Shaping a minibinder against bacterial arsenate reductase

The surface that our binder covers on bacterial arsenate reductase is made mostly of loops, with a few short stretches of helix. Charged side chains lie there among hydrophobic ones and exposed backbone groups. The binder is a 63-residue miniprotein with a long opening loop and two helices. Every structure here is computed, and every verdict on binding comes from assessing those predicted interfaces, with nothing measured at the bench.

The target sequence is: MSNSSVKSILFVCTGNSCRSQMAEGWVRKLKGDILAPQSAGIEKHGIDPKAVKVMSEVGVDISKQQSKLLSELSEKDFDYIVTICNDANEKCPVFPGKAKRLHHGFDNPPVLARKTKSEEEALTIYRRVRDEIREFVEKMTNNLR

The starting binder is: NEEEEEYDYEYEGYSPRERRYIRAKDILGYLLWAYPTYLSEEERREFERRIEERRRIIRELQQ

Predicted starting complex, target first:
Amino acid sequence: MSNSSVKSILFVCTGNSCRSQMAEGWVRKLKGDILAPQSAGIEKHGIDPKAVKVMSEVGVDISKQQSKLLSELSEKDFDYIVTICNDANEKCPVFPGKAKRLHHGFDNPPVLARKTKSEEEALTIYRRVRDEIREFVEKMTNNLR
Amino acid sequence: NEEEEEYDYEYEGYSPRERRYIRAKDILGYLLWAYPTYLSEEERREFERRIEERRRIIRELQQ
């Protein structure tokens, strides 16, 4: 467990508003002693209030995290990069360097929520994806070296 | 297209035209950020196409 070297990890989705923000929050909460998480997107859409709400329900505060562009990052050298693209038309970013690249597609809650008829139905989708991301983070760190 | 995109909390006070312009600039920034590094020939050609497309959109929306 105790490692003098904390590894850096970057989560990427299109707008950096929901899925990658949740992933950043889960890593910070669950694995902050071994991973330093950041997140970014190819667009900057601002943090999704429903993502903030559902994460707070499980004790993870992402309200101070920021939606960021990849081009705004001062650091390009990450140990791990995780792409969260779930749409074939949503081209996953290409990253230079020696980062270990992982990919895990998650449903996009704001897109799915547009098809719901109530706030409650929308939040149910957000909670499902929130919990799928938690499980991914837990599993992913079991496979890291 | 834009009807299936996430809501844009970052630029809420902007018109659809302004948001389209800003998004084109943001995507161009990513493409330029990634372009000068470690791309395969196929990736390079695709990036060049997308760069040209975003520059064209920006020019059209500036005028």

At the outset, the binder's opening loop runs along target His45, with binder Tyr9 and Glu10 making backbone hydrogen bonds to it. The first helix lays Tyr30 and Trp33 against the region around target Leu70, and the second brings Phe47 to target Val94. A script chooses the substitutions, all in the binder, and each mutant is built on the best design so far and compared with it.

We begin with Glu4His, Leu39Phe and Glu46Ala, which together are predicted to be neutral. Originally, binder Glu4 grazes target Val111 and Arg114, Leu39 rests on target Val94, and Glu46 forms a salt bridge with target Lys91. The mutant cannot be placed reliably, so its new contacts are unknown and the tie tells us little. We keep the starting design.

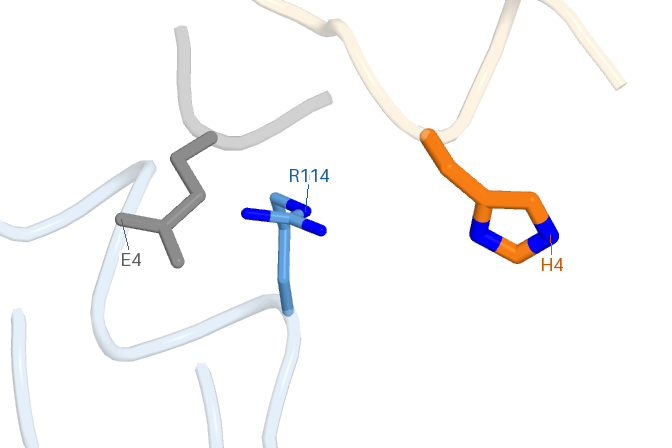
Glu4His near target Arg114, with the mutant overlaid on the earlier pose; in the close-ups, old side chains are gray, new ones orange and target residues blue. Throughout, dashed lines are the polar contacts of just the one model drawn; the text goes by what most predictions agree on, which may be fewer bonds.

Glu6Val with Phe47Tyr underperforms in silico. Binder Glu6 had hydrogen-bonded to target His45 and Asn108, which a valine side chain cannot do, while tyrosine adds a polar hydroxyl to the ring that sat on target Val94. Either might hurt, but the model finds no convincing arrangement for us to inspect.

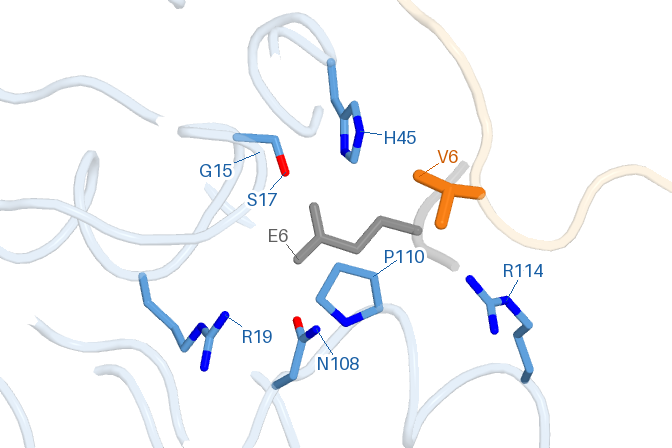
Glu6Val among target residues including His45, Asn108, Pro110 and Arg114.

Ala34Val and Glu46Gln come out level in the prediction and are not kept. Binder position 34 only brushes target Val94 with either side chain. The uncharged Gln46 gives up the salt bridge to target Lys91, and binder Leu39 slips off target Val94. That bridge appears to be dispensable in this design.

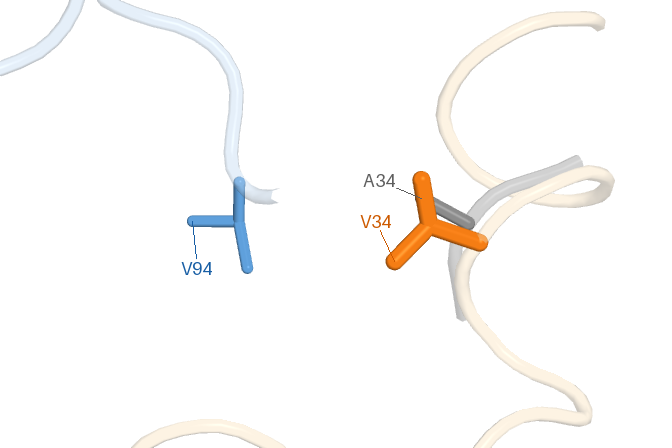
Ala34Val beside target Val94.

The combination of Glu3Thr, Tyr30Lys and Tyr38Lys is predicted to be tolerated, without improving on the start. Binder position 3 loses its backbone hydrogen bond to target Arg114, and position 38 leaves target Pro96 and Gly97. Lys30 still hydrogen-bonds to the backbone of target Val94 but lacks the ring's packing against Ile42, Leu70 and Pro93. The binder sits differently here, so this tie does not show that the original pose can spare those contacts.

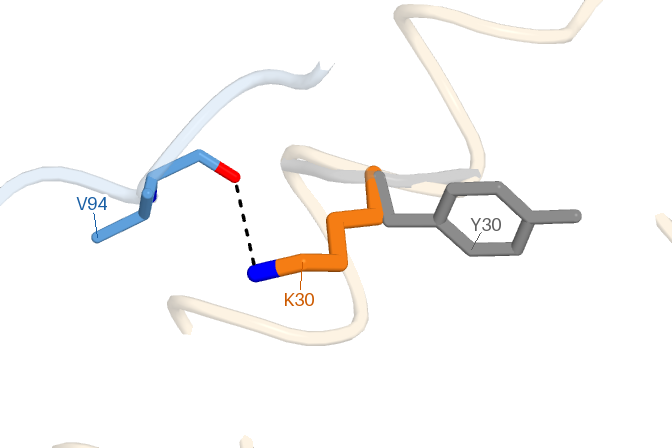
Tyr30Lys near target Val94, with the old binder overlaid on the new pose.

Next come Asp26Glu and Ile27Arg, a predicted gain. Binder Asp26 touched only target Leu69. Glutamate, one methylene longer, also reaches target Glu43 and hydrogen-bonds to the backbone of Lys44. Where binder Ile27 merely leaned on target Glu43, arginine forms a salt bridge with it and lies against Ile42 too. Added reach and complementary charge are both plausible causes, and the pair enters the best design so far.

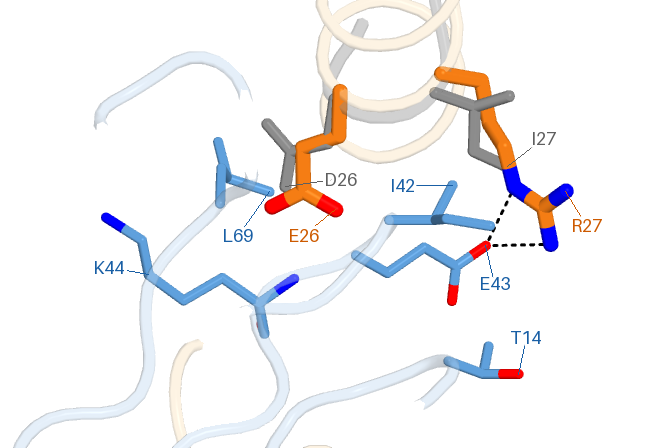
Asp26Glu and Ile27Arg with target Ile42, Glu43, Lys44 and Leu69.

Glu4Asp, Glu26Met and Trp33Val bring a large predicted loss, with no dependable placement of the binder. Its Glu4 was peripheral, but methionine cannot reproduce the carboxylate's hydrogen bond at position 26. Valine is also far too small to span target Leu70, Ser71, Lys76 and Phe95 as tryptophan did. Positions 26 and 33 are the likelier culprits.

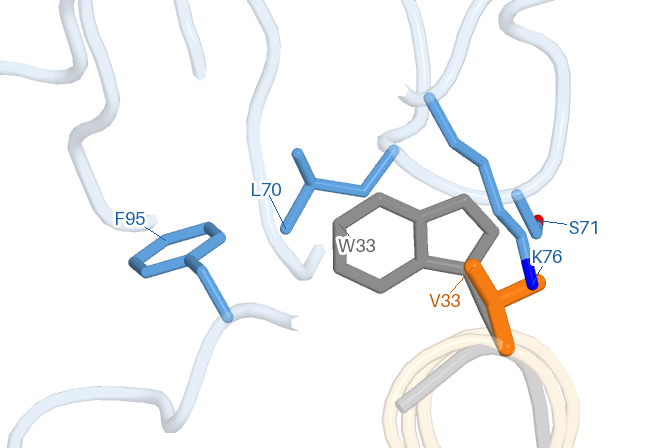
Trp33Val, overlaid on the earlier pose, with target Leu70, Ser71, Lys76 and Phe95.

With Tyr9Asn and Glu26His, the mutant comes out behind in the prediction. Binder Asn9 retains the backbone pairing with target His45 but loses the ring's contact with Gly46, Asp48 and Pro49. His26 preserves the glutamate's contacts and adds packing on target Lys44, which binder Glu10 stops touching. Binder Arg27 and Arg50 gain salt bridges to target Glu90, yet these apparently fail to offset the missing ring or the missing negative charge.

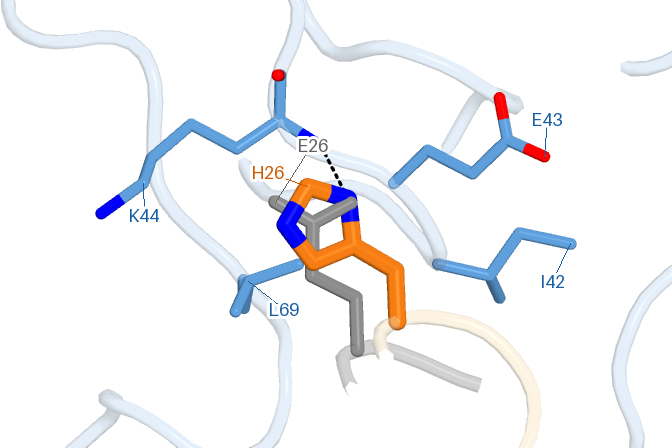
Glu26His with target Ile42, Glu43, Lys44 and Leu69.

Glu4Phe, Tyr9Leu and Trp33Tyr are predicted to be severely damaging, and the binder's position becomes uncertain. Beyond the marginal position 4, this mutant removes the ring over target Pro49 and shrinks the one against target Leu70 and Phe95. Binder Trp33 has now been replaced in two heavy predicted losses, which suggests that its broad indole matters, although it never changes alone.

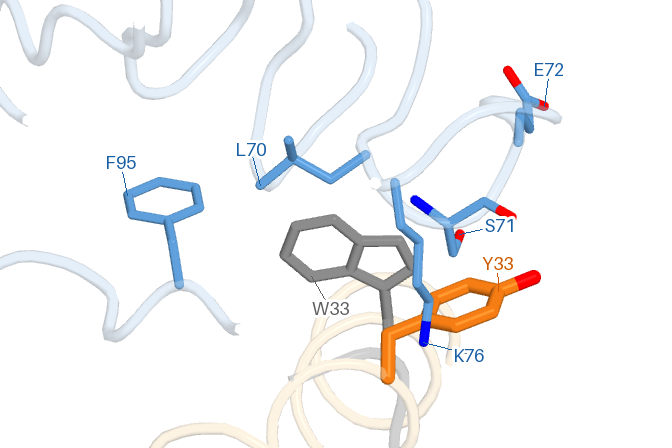
Trp33Tyr, overlaid on the earlier pose, with target Leu70, Ser71, Lys76 and Phe95.

The mutant carrying Arg23His and Arg54Glu outperforms the best design so far in silico and takes its place. Binder His23 still lies against target Glu43, though the arginine's salt bridge is gone. Position 54 has no lasting contact before or after, and binder Glu26 gains packing on target Lys44. These contacts hardly explain the result. Shedding positive charge may suit a surface with several lysines, but that is conjecture.

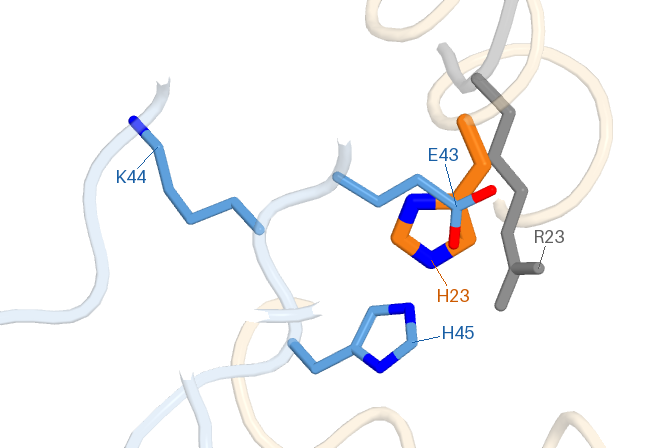
Arg23His with target Glu43, Lys44 and His45.

For Tyr11Phe, His23Trp and Tyr38His we see a steep predicted loss. Binder Tyr11 had only skimmed target Lys44, His23 sat against target Glu43, and Tyr38 covered target Pro96 and Gly97. Tryptophan may be too bulky at position 23, but without a trustworthy model of the complex we cannot assign blame.

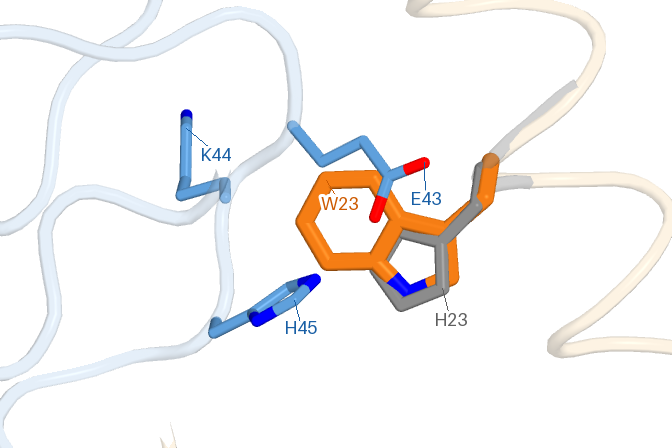
His23Trp, overlaid on the earlier pose, with target Glu43, Lys44 and His45.

Glu4Asp, Thr37Met and Tyr38Pro are predicted to be beneficial. Binder Asp4 forms a salt bridge with target Lys115, where glutamate had no stable partner. Thr37 scarcely reached target Pro96, whereas the longer, flexible methionine settles against both Pro96 and Lys76, perhaps making up for the slighter contact of binder Pro38. Binder Glu6 also picks up contacts with target His45, Asn108 and Arg114. All three substitutions go forward, including the Glu4Asp that earlier belonged to a heavy predicted loss.

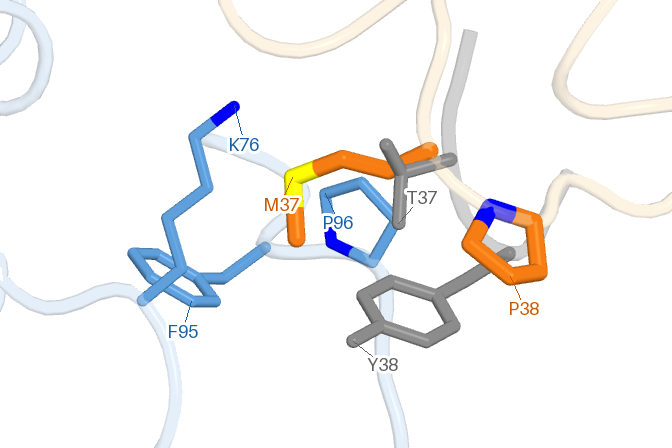
Tyr38Pro and Thr37Met with target Lys76, Phe95 and Pro96, the old binder overlaid on the new pose.

Asp8Ser, Leu39Met and Glu48Asp come out ahead in the prediction, giving a new best design so far. Locally, little changes: binder position 8 still grazes target Lys44 and His45, position 39 still rests on target Pro96, and position 48 has no regular partner. Elsewhere, binder Arg27 gains a backbone hydrogen bond with target Ile42 and Tyr30 meets target Phe95. However, Arg27 also nears the like-charged target Lys91, and binder Glu6 loses some of its recent contacts. The benefit may be indirect, through how the first helix sits.

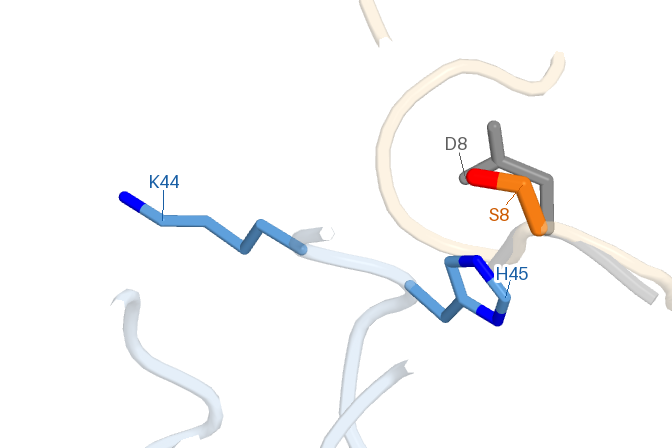
Asp8Ser beside target Lys44 and His45.

Phe47Thr with Glu54Phe is predicted to be deleterious. Binder Phe47 had covered target Val94 and Pro96, and Glu54 had by now found a salt bridge with target Lys91. Neither replacement holds on to the target, and the backbone bond from binder Arg27 to target Ile42 also disappears. The second helix seems to lose both a hydrophobic anchor and a charge pair.

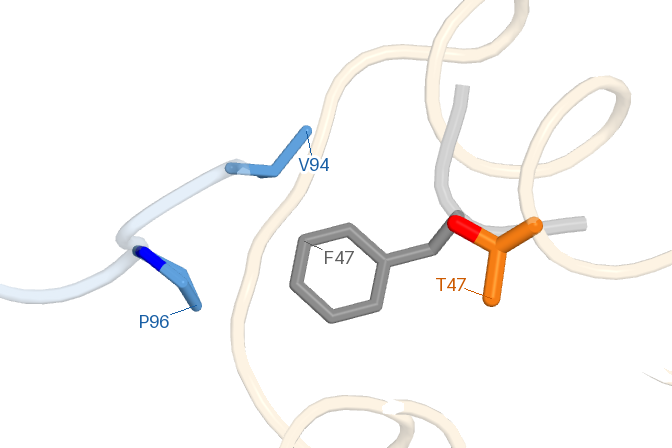
Phe47Thr with target Val94 and Pro96.

Glu26Asp and Glu43Arg give a predicted loss. The shorter Asp26 keeps only target Leu69, losing target Glu43 and the Lys44 backbone, although binder Ser8 now bonds to that backbone. The binder's own Glu43 had formed a salt bridge with target Arg101. Arginine there still touches target Val94, but sets positive charge against positive charge. Lost reach and repulsion could each contribute.

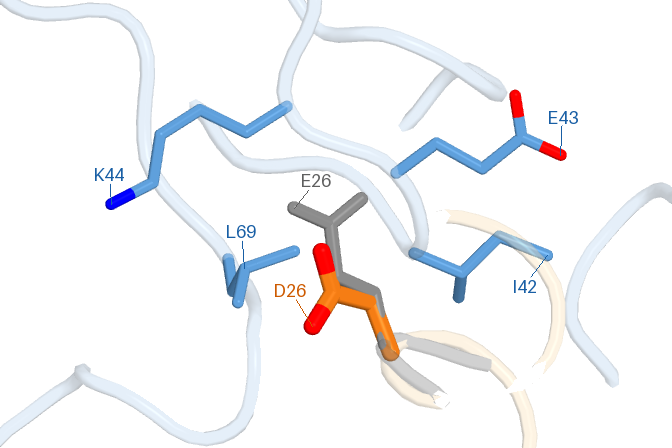
Glu26Asp with target Ile42, Glu43, Lys44 and Leu69.

His23Tyr, Tyr30Leu and Ile57Glu fall far behind in the prediction, leaving no credible pose. Leucine lacks both the ring with which binder Tyr30 met target Ile42, Leu70 and Phe95, and a polar group for the Val94 backbone. Position 23 again receives a larger aromatic beside target Glu43, while binder Ile57 had been only a glancing neighbor of target Lys91. The first two substitutions are the more natural suspects.

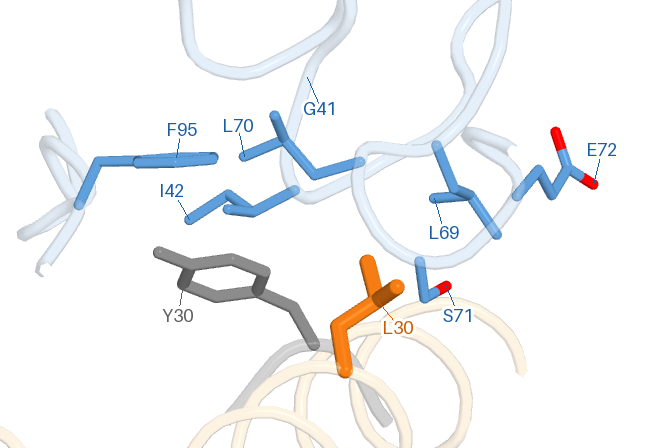
Tyr30Leu, overlaid on the earlier pose, among target residues including Ile42, Leu69, Leu70 and Phe95.

Glu26Arg paired with Phe47Tyr underperforms badly in silico, and the complex is again poorly defined. Arginine reverses the charge of the binder residue that bonded to the backbone of target Lys44. Tyrosine brings a hydroxyl to the nonpolar contact with target Val94 and Pro96. Both mutants containing Phe47Tyr have fared worse, each with another plausible cause present.

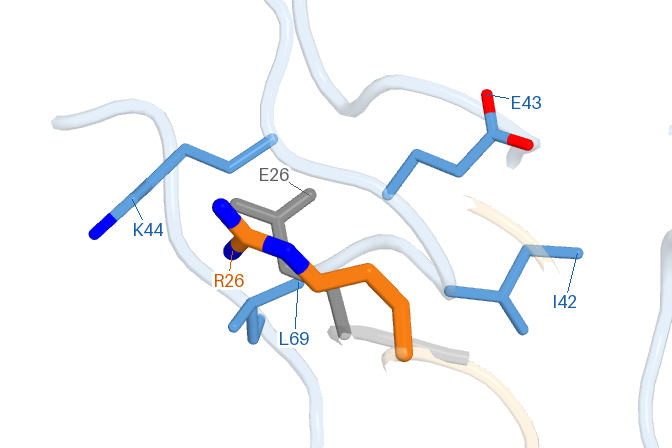
Glu26Arg with target Ile42, Glu43, Lys44 and Leu69.

Together, Glu26Asp, Tyr30Trp and Arg50Glu are predicted to be damaging. Binder Asp26 again reaches only target Leu69. Trp30 stays on target Ile42 and Leu70 and touches Pro93 and Val94, but loses Phe95 and the hydrogen bond to the Val94 backbone. Glu50 drops the arginine's bond to the backbone of target Cys92. A bigger ring apparently does not make up for these lost bonds to the target's main chain.

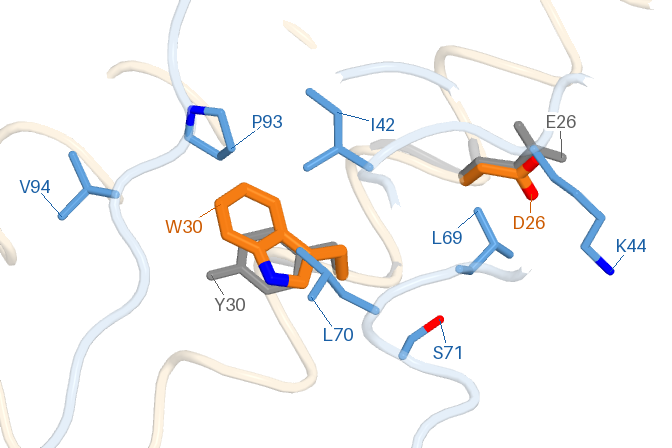
Tyr30Trp and Glu26Asp with target residues including Ile42, Lys44, Leu69, Leu70 and Val94.

Glu10Ser and Glu26Gln come out behind in the prediction. Binder Ser10 keeps its backbone pairing with target His45 and adds a bond to the Gly46 backbone, but no longer lies against Lys44. Gln26 makes the same contacts as glutamate. Both substitutions remove negative charge near target Lys44, which may be the cost. Further away, binder Glu5, Glu6 and Trp33 lose contacts with target Arg114, Asn108 and Phe95, respectively.

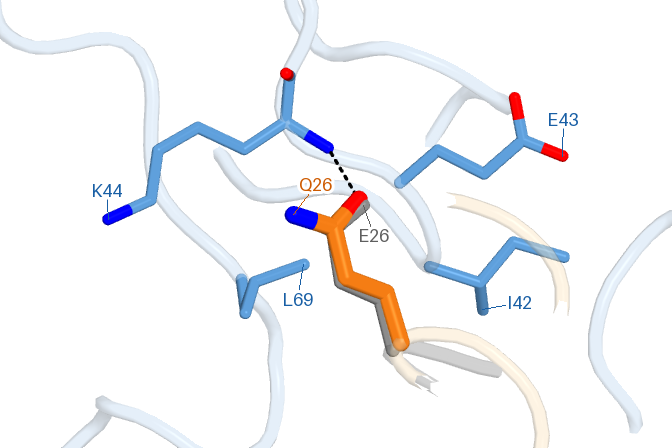
Glu26Gln with target Ile42, Glu43, Lys44 and Leu69.

Met37Ile, Pro38Arg and Arg50Gly produce a large predicted loss. Binder Met37 had stretched across target Lys76, Phe95 and Pro96, while the branched isoleucine reaches only Pro96. Arg38 loses the backbone hydrogen bond that proline had come to make with target Gly97. Gly50 cannot reach target Cys92 and may weaken its own helix. Binder Arg27 and Tyr30 lose contacts too, suggesting a broad loosening.

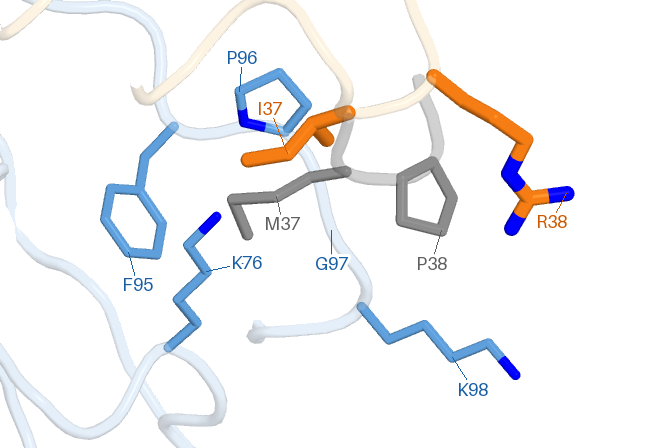
Met37Ile and Pro38Arg with target Lys76, Phe95, Pro96, Gly97 and Lys98.

The best design overall is therefore the one reached with Asp8Ser, Leu39Met and Glu48Asp. It also carries Glu4Asp, Arg23His, Asp26Glu, Ile27Arg, Thr37Met, Tyr38Pro and Arg54Glu. It far outperforms the starting design in silico, and its interface is modelled with confidence.

Its sequence is: NEEDEEYSYEYEGYSPRERRYIHAKERLGYLLWAYPMPMSEEERREFDRRIEEERRIIRELQQ

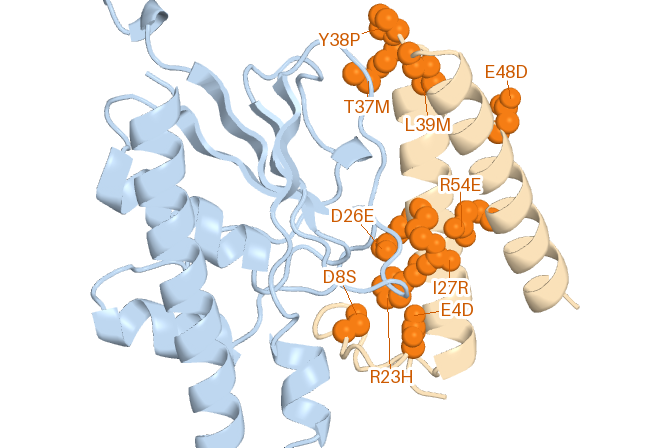
The whole final complex, with the target pale blue, the binder pale orange and the side chains that differ from the start shown as orange spheres.

So what does this target want? Since substitutions always came in groups, the preferences at single positions are inferences. The predictions favor broad hydrophobic cover over target Leu70 and the stretch from Val94 to Pro96, supplied by binder Tyr30, Trp33 and Phe47, with flexible methionines at 37 and 39. They also favor hydrogen bonds to the target's exposed backbone. Binder Tyr9 and Glu10 pair with target His45, while Tyr30, Pro38 and Arg50 bond to target Val94, Gly97 and Cys92, respectively. The ring of binder Tyr9 adds cover over target Pro49.

At binder position 26, the predictions favor glutamate, which combines negative charge with the reach to meet the backbone of target Lys44. Beside it, they favor Arg27 and the compact His23 against target Glu43. Binder glutamates at 5, 43 and 54 complement target Arg114, Arg101 and Lys91.

The changes to avoid, on this computed evidence, are shrinking the aromatic residues at binder positions 9, 33 and 47, adding a hydroxyl at 47, putting leucine or tryptophan at 30, or placing a large ring at 23. The same goes for shortening or neutralizing Glu26, removing Arg50, and putting positive charge at binder position 26 or 43. Whether any of these designs really binds remains a question for experiment.